# Replacements in an antibody Fv against a DUF2283 protein

The target was a bacterial DUF2283 domain-containing protein, or possibly one domain of it.

Target sequence: MIKFSYDQQTDIFDIKFSDEKIIESEFIEETGLVVDYDENNKIVGIEILSFSKKTAENPELKTLAS

The site centred on the target's strand from Ile23 to Phe27, alongside neighbouring strands and loops. It combined acidic residues (Glu24, Glu26, Glu29, Asp36, Glu47) with hydrophobic ones (Ile12, Phe27, Val34, Leu49).

Starting Fv: VH: DVQLVESGGGLVQPGGSLRLSCTVSGISLSRRSITWVRQAPGKGLEYIGYIGRSGSTKYADSVKGRFTISKDTSKNTVYLQMNSLRAEDTAVYYCARIVGDIRALALWGQGTLVTVSS VL: DIQMTQSPSTLSASVGDRVTITCQSSQNLYGNNALSWYQQKPGKAPKLLIYWASSLESGVPSRFSGSGSGTEFTLTISSLQPDDFATYYCAGTSGFFTVTFGQGTKLEIK

This is the structural model for those sequences.
């Protein structure tokens, strides 16, 4: 099951696709995304940095944080 | 059993160039990241740069434009190309690796000394 | 950019003492706890002690502990041993996989 969470203190929205152990992560500076991978190179999560700025640019994203 | 081994350090004149190597054993560097950290004699630790899973790089402002990090997965080796060297680049250079999601440098090499002196 | 301020710069203590080193960041770290502590002895590479502010790395003695959240963090050694005289560094990240080190704390025998 996909799990969502938002941390207001750090302004980070987290999407978890699985409970597999994260073995490697990558920061994509252009988008402010951190992508988390398991040992089989599958995405296990995405972290959206500066989320409130992104919701100002795309209001649909606010429904994910509610 | 993962090990990181730096090599290529030595004496170089100001303005010169030097390439350091970080050879990794125990894991494949395909889709794996490596961080470079340096320490000037008697000083603290300084982050230098990072080569990510996809080969993207990021550098500290103190070295940006002069240093280049690259990766050769066929040799399981990360390189630090240092150009336009200055006296303040004199340091022990470490390669290190973040393991899992801890976002901390759990694995370190033993370092290689670079001395920039006329 | 994150700035990490570590204090004190030098700490003198005796075996058996409880010692505390603090680290303060200029902004909240990733997850409020992406702060790590390292021990370094002369001529050696740093060794990770604590990650995620309070998680003890495998093989590190339980007399080491970490605490804190957000911008203020503490490393504690509950009963100082001879092997603990070293330089200690904190390092933090705001989630960009770059780390910023504090200036270090040299722990010396009194």
């Amino acid at each position: 099951m996909i799990k969502f969470s938002y941390d207001q203190q750090t302004d980070i929205f987290d999407i978890k696709f699985s409970d597999e152990k994260i073995i490697e992560s990558e920061f994509i500076e252009e988008t402010g995304l951190v992508v988390d991978y398991d040992e089989n190179n599958k995405i296990v999560g995405i972290e959206i940095l500066s989320f409130s700025k992104k919701t100002a640019e795309n209001p649909e994203l606010k429904t994910l944080a509610s | 059993d993962v090990q990181l081994v730096e090599s290529g350090g030595g004496l170089v004149q100001p303005g010169g160039s030097l390439r350091l190597s970080c050879t990794v054993s125990g894991i494949s560097l395909s889709r794996r990241s490596i961080t470079w950290v340096r320490q000037a004699p008697g000083k603290g630790l300084e982050y230098i740069g990072y080569i990510g899973r996809s080969g993207s790089t990021k550098y500290a402002d103190s070295v940006k434009g002069r240093f280049t990090i690259s990766k050769d997965t066929s040799k399981n080796t990360v390189y630090l190309q240092m150009n336009s060297l200055r006296a303040e680049d004199t340091a022990v250079y470490y390669c290190a690796r973040i393991v899992g999601d801890i976002r901390a440098l759990a694995l370190w090499g033993q370092g290689t000394l670079v001395t920039v002196s006329s | 950019d994150i700035q990490m301020t570590q204090s004190p710069s030098t700490l003198s203590a005796s075996v058996g003492d409880r010692v505390t080193i603090t680290c303060q960041s200029s902004q909240n770290l990733y997850g409020n706890n992406a702060l790590s502590w390292y021990q370094q002895k002369p001529g050696k590479a740093p060794k990770l002690l604590i990650y995620w502010a309070s998680s003890l790395e495998s093989g590190v003695p339980s007399r080491f502990s970490g605490s804190g959240s957000g911008t203020e963090f503490t490393l504690t050694i509950s009963s100082l041993q001879p092997d603990d005289f070293a330089t200690y560094y904190c390092a933090g990240t705001s989630g960009f996989f770059t780390v910023t080190f504090g200036q270090g704390t040299k722990l010396e025998i009194k």

Numbering runs sequentially along each chain. Every structure and outcome here was computed, and none was measured. Each round modified the incumbent, the best design so far, and was compared with it.

## Round 1: light F96Y

With light F96Y introduced, predicted affinity held about steady, and the incumbent stayed. Phe96 had rested against the target's Phe27 and Leu49, whereas tyrosine kept only Phe27, suggesting that reaching Leu49 from here mattered little.

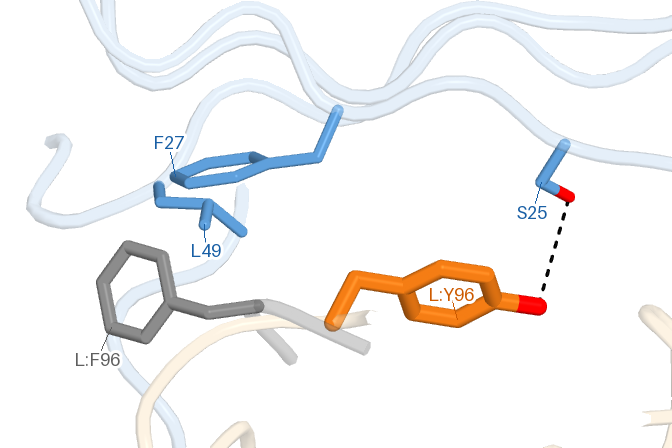
Light F96Y beside target Ser25, Phe27 and Leu49, with the old side chain gray, the new one orange and the target's residues blue. The close-ups each come from a single predicted structure, whose polar contacts are dashed; the discussion ignores those that don't recur across predictions.

## Round 2: heavy R103I

Heavy R103I diminished predicted binding and was dropped. Arg103, in CDR-H3, had formed salt bridges with the target's Asp36 and Glu47. The variant could not be placed reliably, plausibly because isoleucine offered those carboxylates no charged partner.

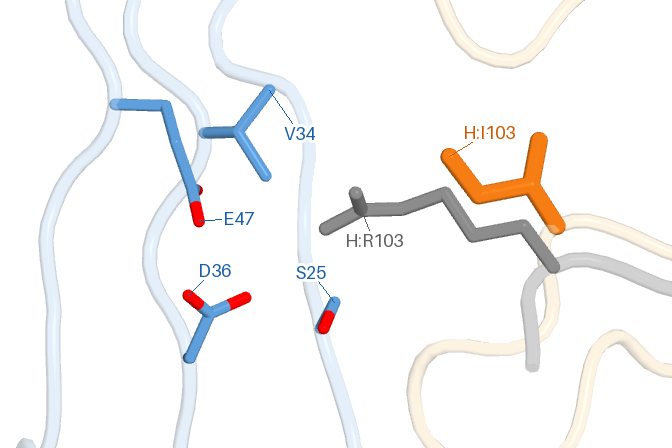
Heavy R103I near target Ser25, Val34, Asp36 and Glu47.

## Round 3: heavy G52S and light F96S

The variant with heavy G52S and light F96S had higher predicted affinity and became the incumbent. Gly52 had made no lasting contact, but serine hydrogen-bonded to the target's Glu26. Light Ser96 still touched target Phe27, though not Leu49, and light Tyr30 lost target Ile12 and Glu47. The new hydroxyl may have helped, but neither replacement was tested alone.

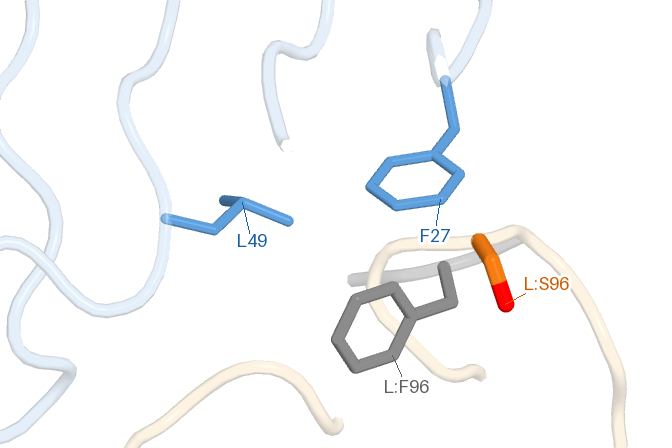
Light F96S beside target Phe27 and Leu49.

## Round 4: heavy R32S and S33R

Carrying heavy R32S and S33R, the binder was impaired in predicted binding, so the incumbent stood. Arg32's hydrogen bonds to the target's Asn41 and Glu39 backbone disappeared. Arg33 traded serine's hydrogen bonds with target Glu24 for a salt bridge and bonded to the Ser25 backbone. Moving the charge along CDR-H1 apparently did not compensate.

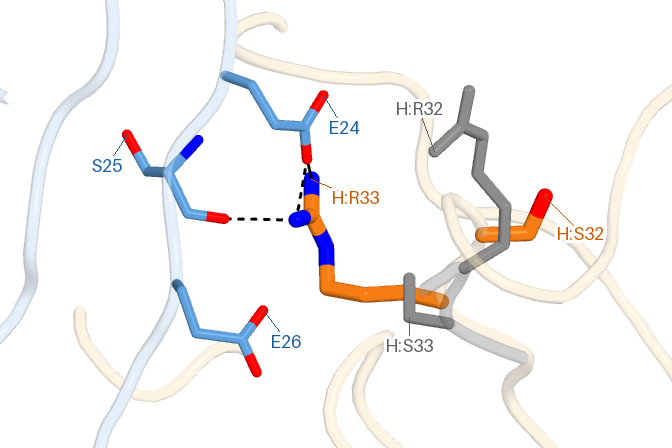
Heavy S33R and R32S near target Glu24, Ser25 and Glu26, with the old binder laid onto the new pose.

## Round 5: heavy R32K and S33Y

With heavy R32K and S33Y, predicted affinity fell, and both were discarded. Lys32 kept the charge but lost arginine's hydrogen bonds, only brushing the target's Glu24. Tyr33 gave up Glu24 for contact with Glu26 and a hydrogen bond to the Phe27 backbone. Either loss could have been responsible.

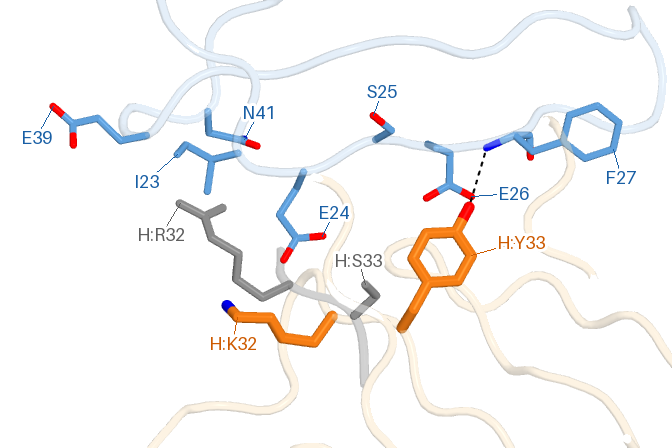
Heavy S33Y and R32K near target Glu24, Glu26, Phe27, Glu39 and Asn41.

## Round 6: heavy R53A and R97G

Predicted binding was greatly diminished by heavy R53A with R97G, and neither was kept. Arg53 had lain against the target's Glu24, Glu26 and Tyr37, while Arg97 had bridged to Glu24 and bonded to the Ile23 backbone. No dependable pose emerged, perhaps because this acidic surface had lost too much countercharge.

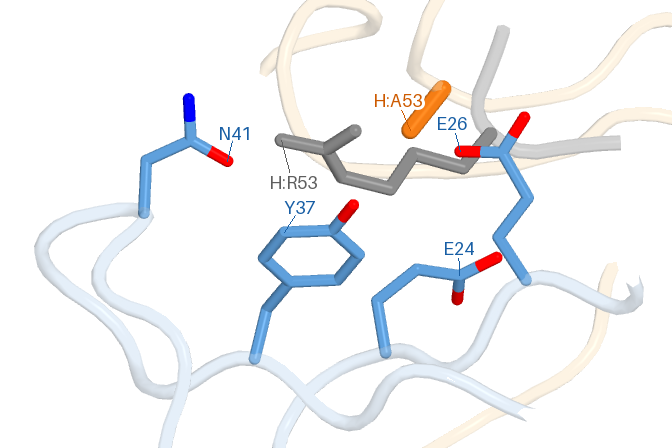
Heavy R53A near target Glu24, Glu26, Tyr37 and Asn41.

## Round 7: heavy R97V and light F97D

The variant with heavy R97V and light F97D had far lower predicted affinity and was dropped. Its placement was uncertain. Valine could not replace arginine's salt bridge to the target's Glu24, and aspartate brought negative charge where phenylalanine had covered target Ser25, Glu26, Phe27 and Val34. Both changes plausibly hurt.

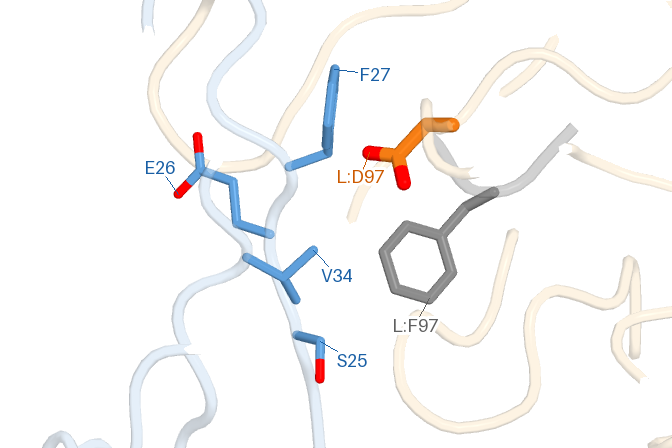
Light F97D near target Ser25, Glu26, Phe27 and Val34.

## Round 8: heavy R31Q and light G95E

Carrying heavy R31Q and light G95E, the binder improved in predicted binding and became the incumbent. Gln31 kept arginine's contact with the target's Asn41. In CDR-L3, Glu95 lay against target Phe27 and Leu49, which glycine had only grazed. Heavy Gly100 also gained a backbone hydrogen bond with target Ile23, and light Tyr30 recovered its contacts, so the credit could not be assigned.

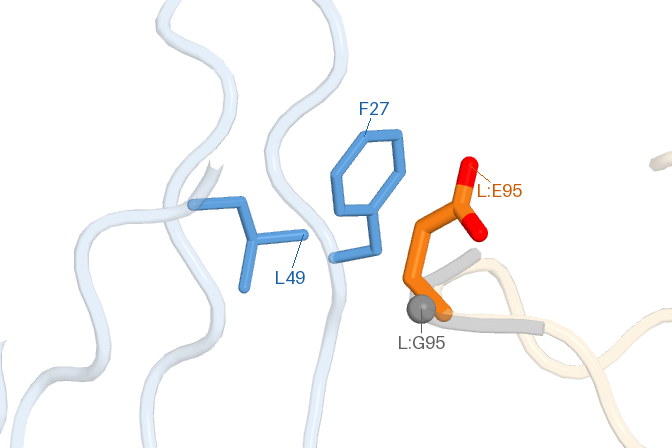
Light G95E beside target Phe27 and Leu49.

## Round 9: heavy S54Y and light S96N

With heavy S54Y and light S96N, predicted affinity fell sharply, and the incumbent remained. Asn96 still touched the target's Phe27. Tyr54 leaned on target Glu26 without serine's hydrogen bond, and heavy Ser52 lost Glu26 too. The ring may have disrupted the way CDR-H2 held this carboxylate.

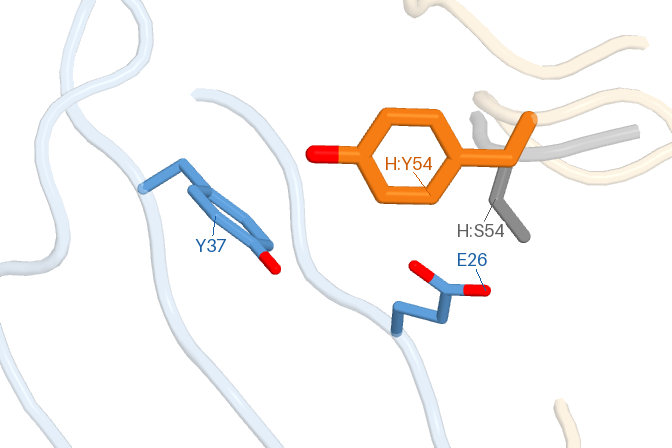
Heavy S54Y near target Glu26 and Tyr37.

## Round 10: light N33Y and F97L

Light N33Y with F97L enhanced predicted binding, and both were carried forward. Tyr33 reached the target's Gln9 and Thr10, where asparagine had made no stable contact. Leu97 kept target Ser25 and Glu26 but released Phe27. Hydrogen bonds also appeared from heavy Arg103 to target Ser25 and from light Glu95 to target Ser50, so the benefit may have been distributed.

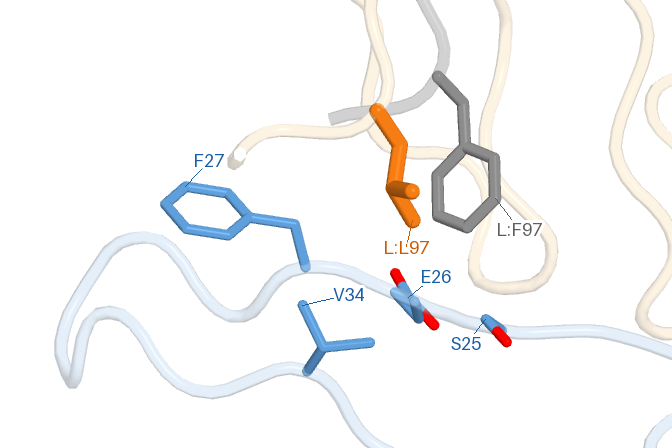
Light F97L near target Ser25, Glu26, Phe27 and Val34.

## Round 11: heavy R97K

The heavy R97K variant had higher predicted affinity and became the incumbent. Lysine preserved the salt bridge to the target's Glu24 but lost arginine's hydrogen bond to the Ile23 backbone. Heavy Ser54 gained a backbone bond to target Glu26. Given the glycine and valine variants, charge seemed important here, although the contacts did not clearly explain lysine's advantage.

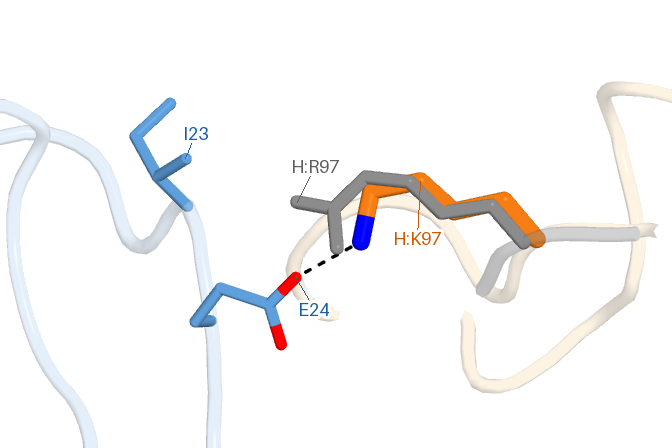
Heavy R97K beside target Ile23 and Glu24.

## Round 12: heavy S52L and light L97I

Carrying heavy S52L and light L97I, the binder was severely impaired in predicted binding, and both were dropped. No trustworthy pose was found. Leu52 lacked serine's hydroxyl for the target's Glu26, while Ile97 branched closer to the backbone than the leucine that had met target Ser25 and Glu26. Either could have spoiled the fit.

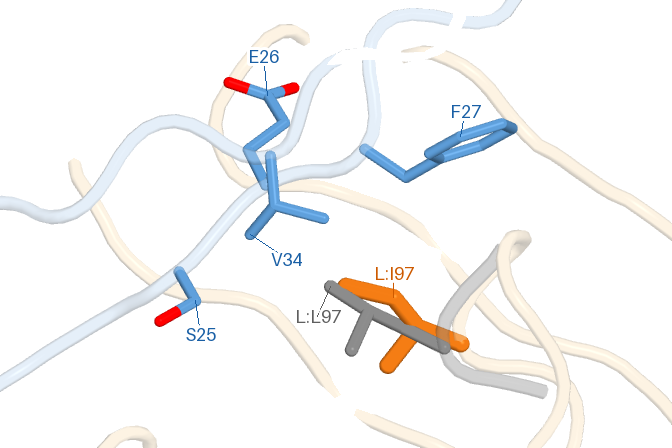
Light L97I near target Ser25, Glu26, Phe27 and Val34.

## Round 13: heavy R32I

With heavy R32I, predicted affinity dropped steeply, so arginine stayed. It had lain against the target's Glu24 and hydrogen-bonded to Asn41, whereas isoleucine merely skimmed Glu24. Together with the serine and lysine variants, this suggested a need for arginine's reach and polar head.

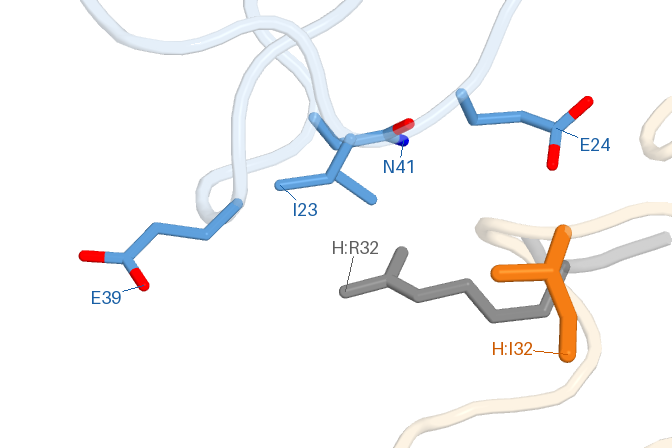
Heavy R32I near target Ile23, Glu24, Glu39 and Asn41.

## Round 14: heavy R53Q and light S96E

Predicted binding was essentially unaffected by heavy R53Q with light S96E, and the incumbent stayed. Gln53 lost the salt bridge to the target's Glu26 but still touched Tyr37, and it bonded to Asn41 in place of heavy Arg32. Glu96 kept target Phe27 while approaching the like-charged Glu29. Arg53's charge therefore seemed dispensable, at least in this pairing.

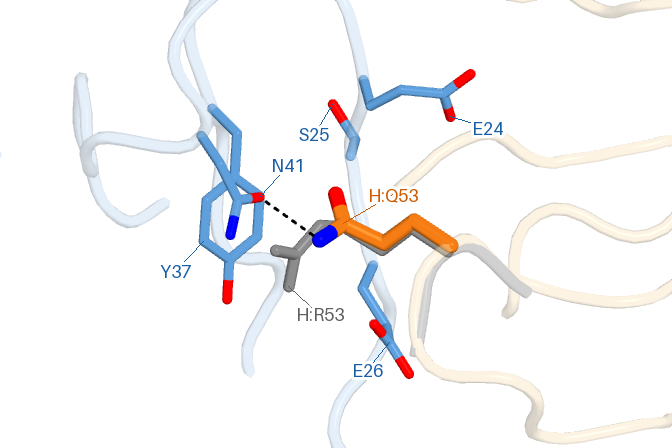
Heavy R53Q near target Glu24, Glu26, Tyr37 and Asn41.

## Round 15: heavy Q31R and light E95Y

The variant with heavy Q31R and light E95Y had much lower predicted affinity and was discarded. Arg31 still touched the target's Asn41. Tyr95 spread across target Ile12, Val34, Glu47 and Leu49 but lost glutamate's hydrogen bond to Ser50. Heavy Arg32, Arg53 and Arg103 also lost polar contacts, suggesting that wider coverage came at the expense of fit elsewhere.

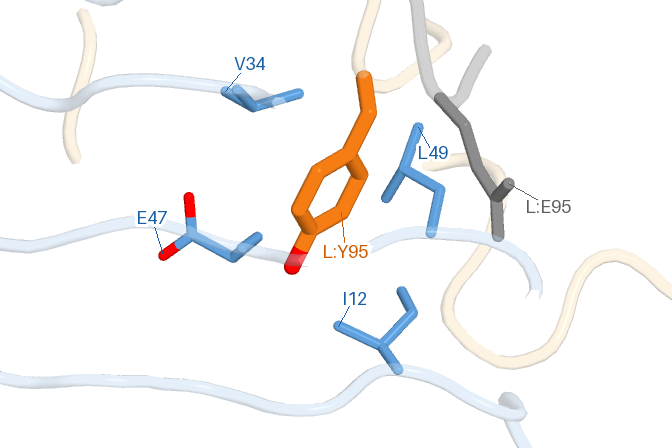
Light E95Y near target Ile12, Val34, Glu47 and Leu49, with the old binder laid onto the new pose.

## Round 16: light G31P

Carrying light G31P, the binder was strongly impaired in predicted binding, so glycine stayed. It had grazed the target's Gln9, Thr10 and Ile12. Proline pressed against Thr10, but neighbouring light Tyr30 lost its hydrogen bond to target Glu47. Proline's restricted backbone may have distorted CDR-L1.

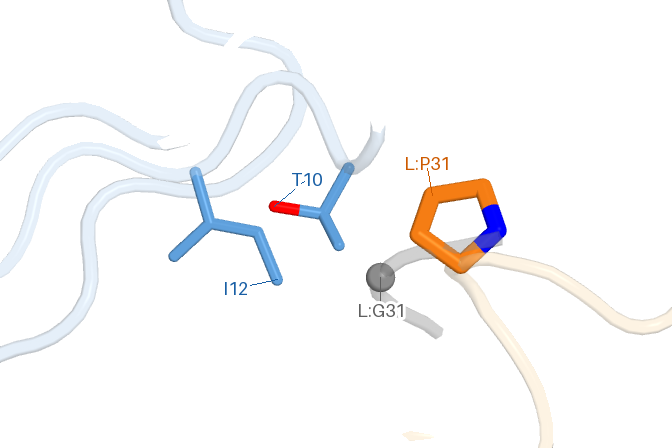
Light G31P beside target Thr10 and Ile12.

## Round 17: light Y30D

With light Y30D, predicted affinity fell a long way, and the incumbent stood. Tyr30 had hydrogen-bonded to the target's Glu47 and rested against Leu49. The variant's pose was unreliable, probably because aspartate removed the ring and brought like charge towards Glu47.

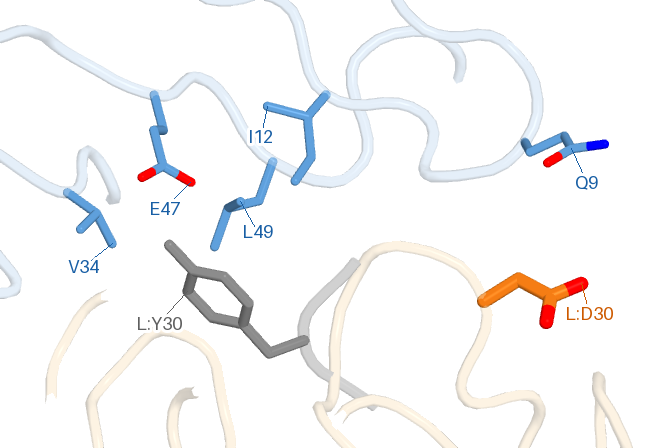
Light Y30D near target Ile12, Val34, Glu47 and Leu49, with the variant laid onto the earlier design's pose.

## Round 18: heavy D101S and light S96F

Heavy D101S with light S96F diminished predicted binding, and neither was kept. Ser101 still touched the target's Ile22, and Phe96 still touched target Phe27. These contacts did not explain the decline.

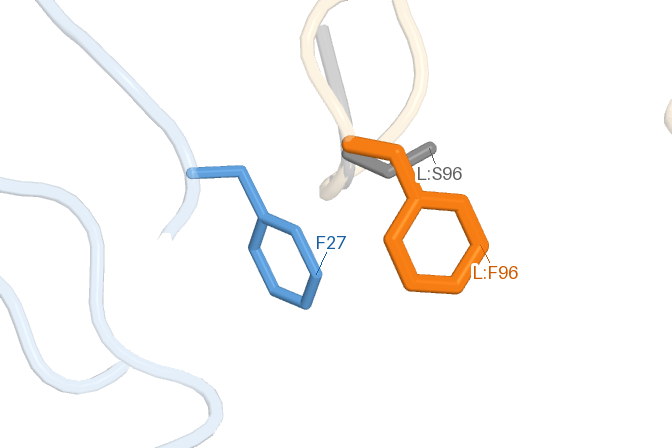
Light S96F beside target Phe27.

## The final design

The best design came from round 11 and carried heavy R31Q, G52S and R97K with light N33Y, G95E, F96S and F97L. It was predicted to bind far better than the start, with a confidently modelled interface.

Final Fv: VH: DVQLVESGGGLVQPGGSLRLSCTVSGISLSQRSITWVRQAPGKGLEYIGYISRSGSTKYADSVKGRFTISKDTSKNTVYLQMNSLRAEDTAVYYCAKIVGDIRALALWGQGTLVTVSS VL: DIQMTQSPSTLSASVGDRVTITCQSSQNLYGNYALSWYQQKPGKAPKLLIYWASSLESGVPSRFSGSGSGTEFTLTISSLQPDDFATYYCAGTSESLTVTFGQGTKLEIK

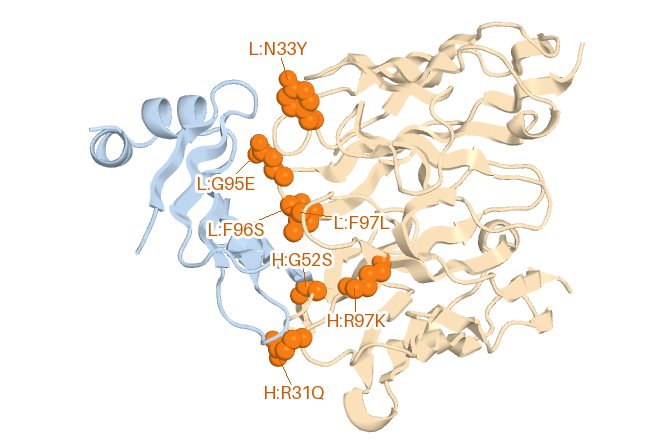
The whole final complex, with the target pale blue, the binder pale orange and side chains that differ from the start as orange spheres.

## What this target wants

The predictions favored positive partners for the target's acids: heavy Arg103 for Asp36 and Glu47, and heavy Lys97 with Arg32 near Glu24. Heavy Lys58 paired with target Glu29 but was never varied. Small hydroxyl side chains at heavy 33, 52 and 54 suited target Glu24 and Glu26, while heavy 53 appeared to accept arginine or glutamine.

On the light chain, they favored Tyr30 against target Glu47 and Leu49, with glycine next to it at 31. Tyr33, Glu95 and Leu97 also featured in gains, though only alongside other replacements. Light 96 touched target Phe27 with every side chain tried and did not seem to need a ring.

The predictions argued against isoleucine at heavy 32 or 103, aspartate at light 30 and proline at light 31. Less certainly, since these came in pairs, they disfavored bulk in place of the heavy-chain serines, uncharged residues at heavy 97, tyrosine at light 95, and aspartate or isoleucine at light 97.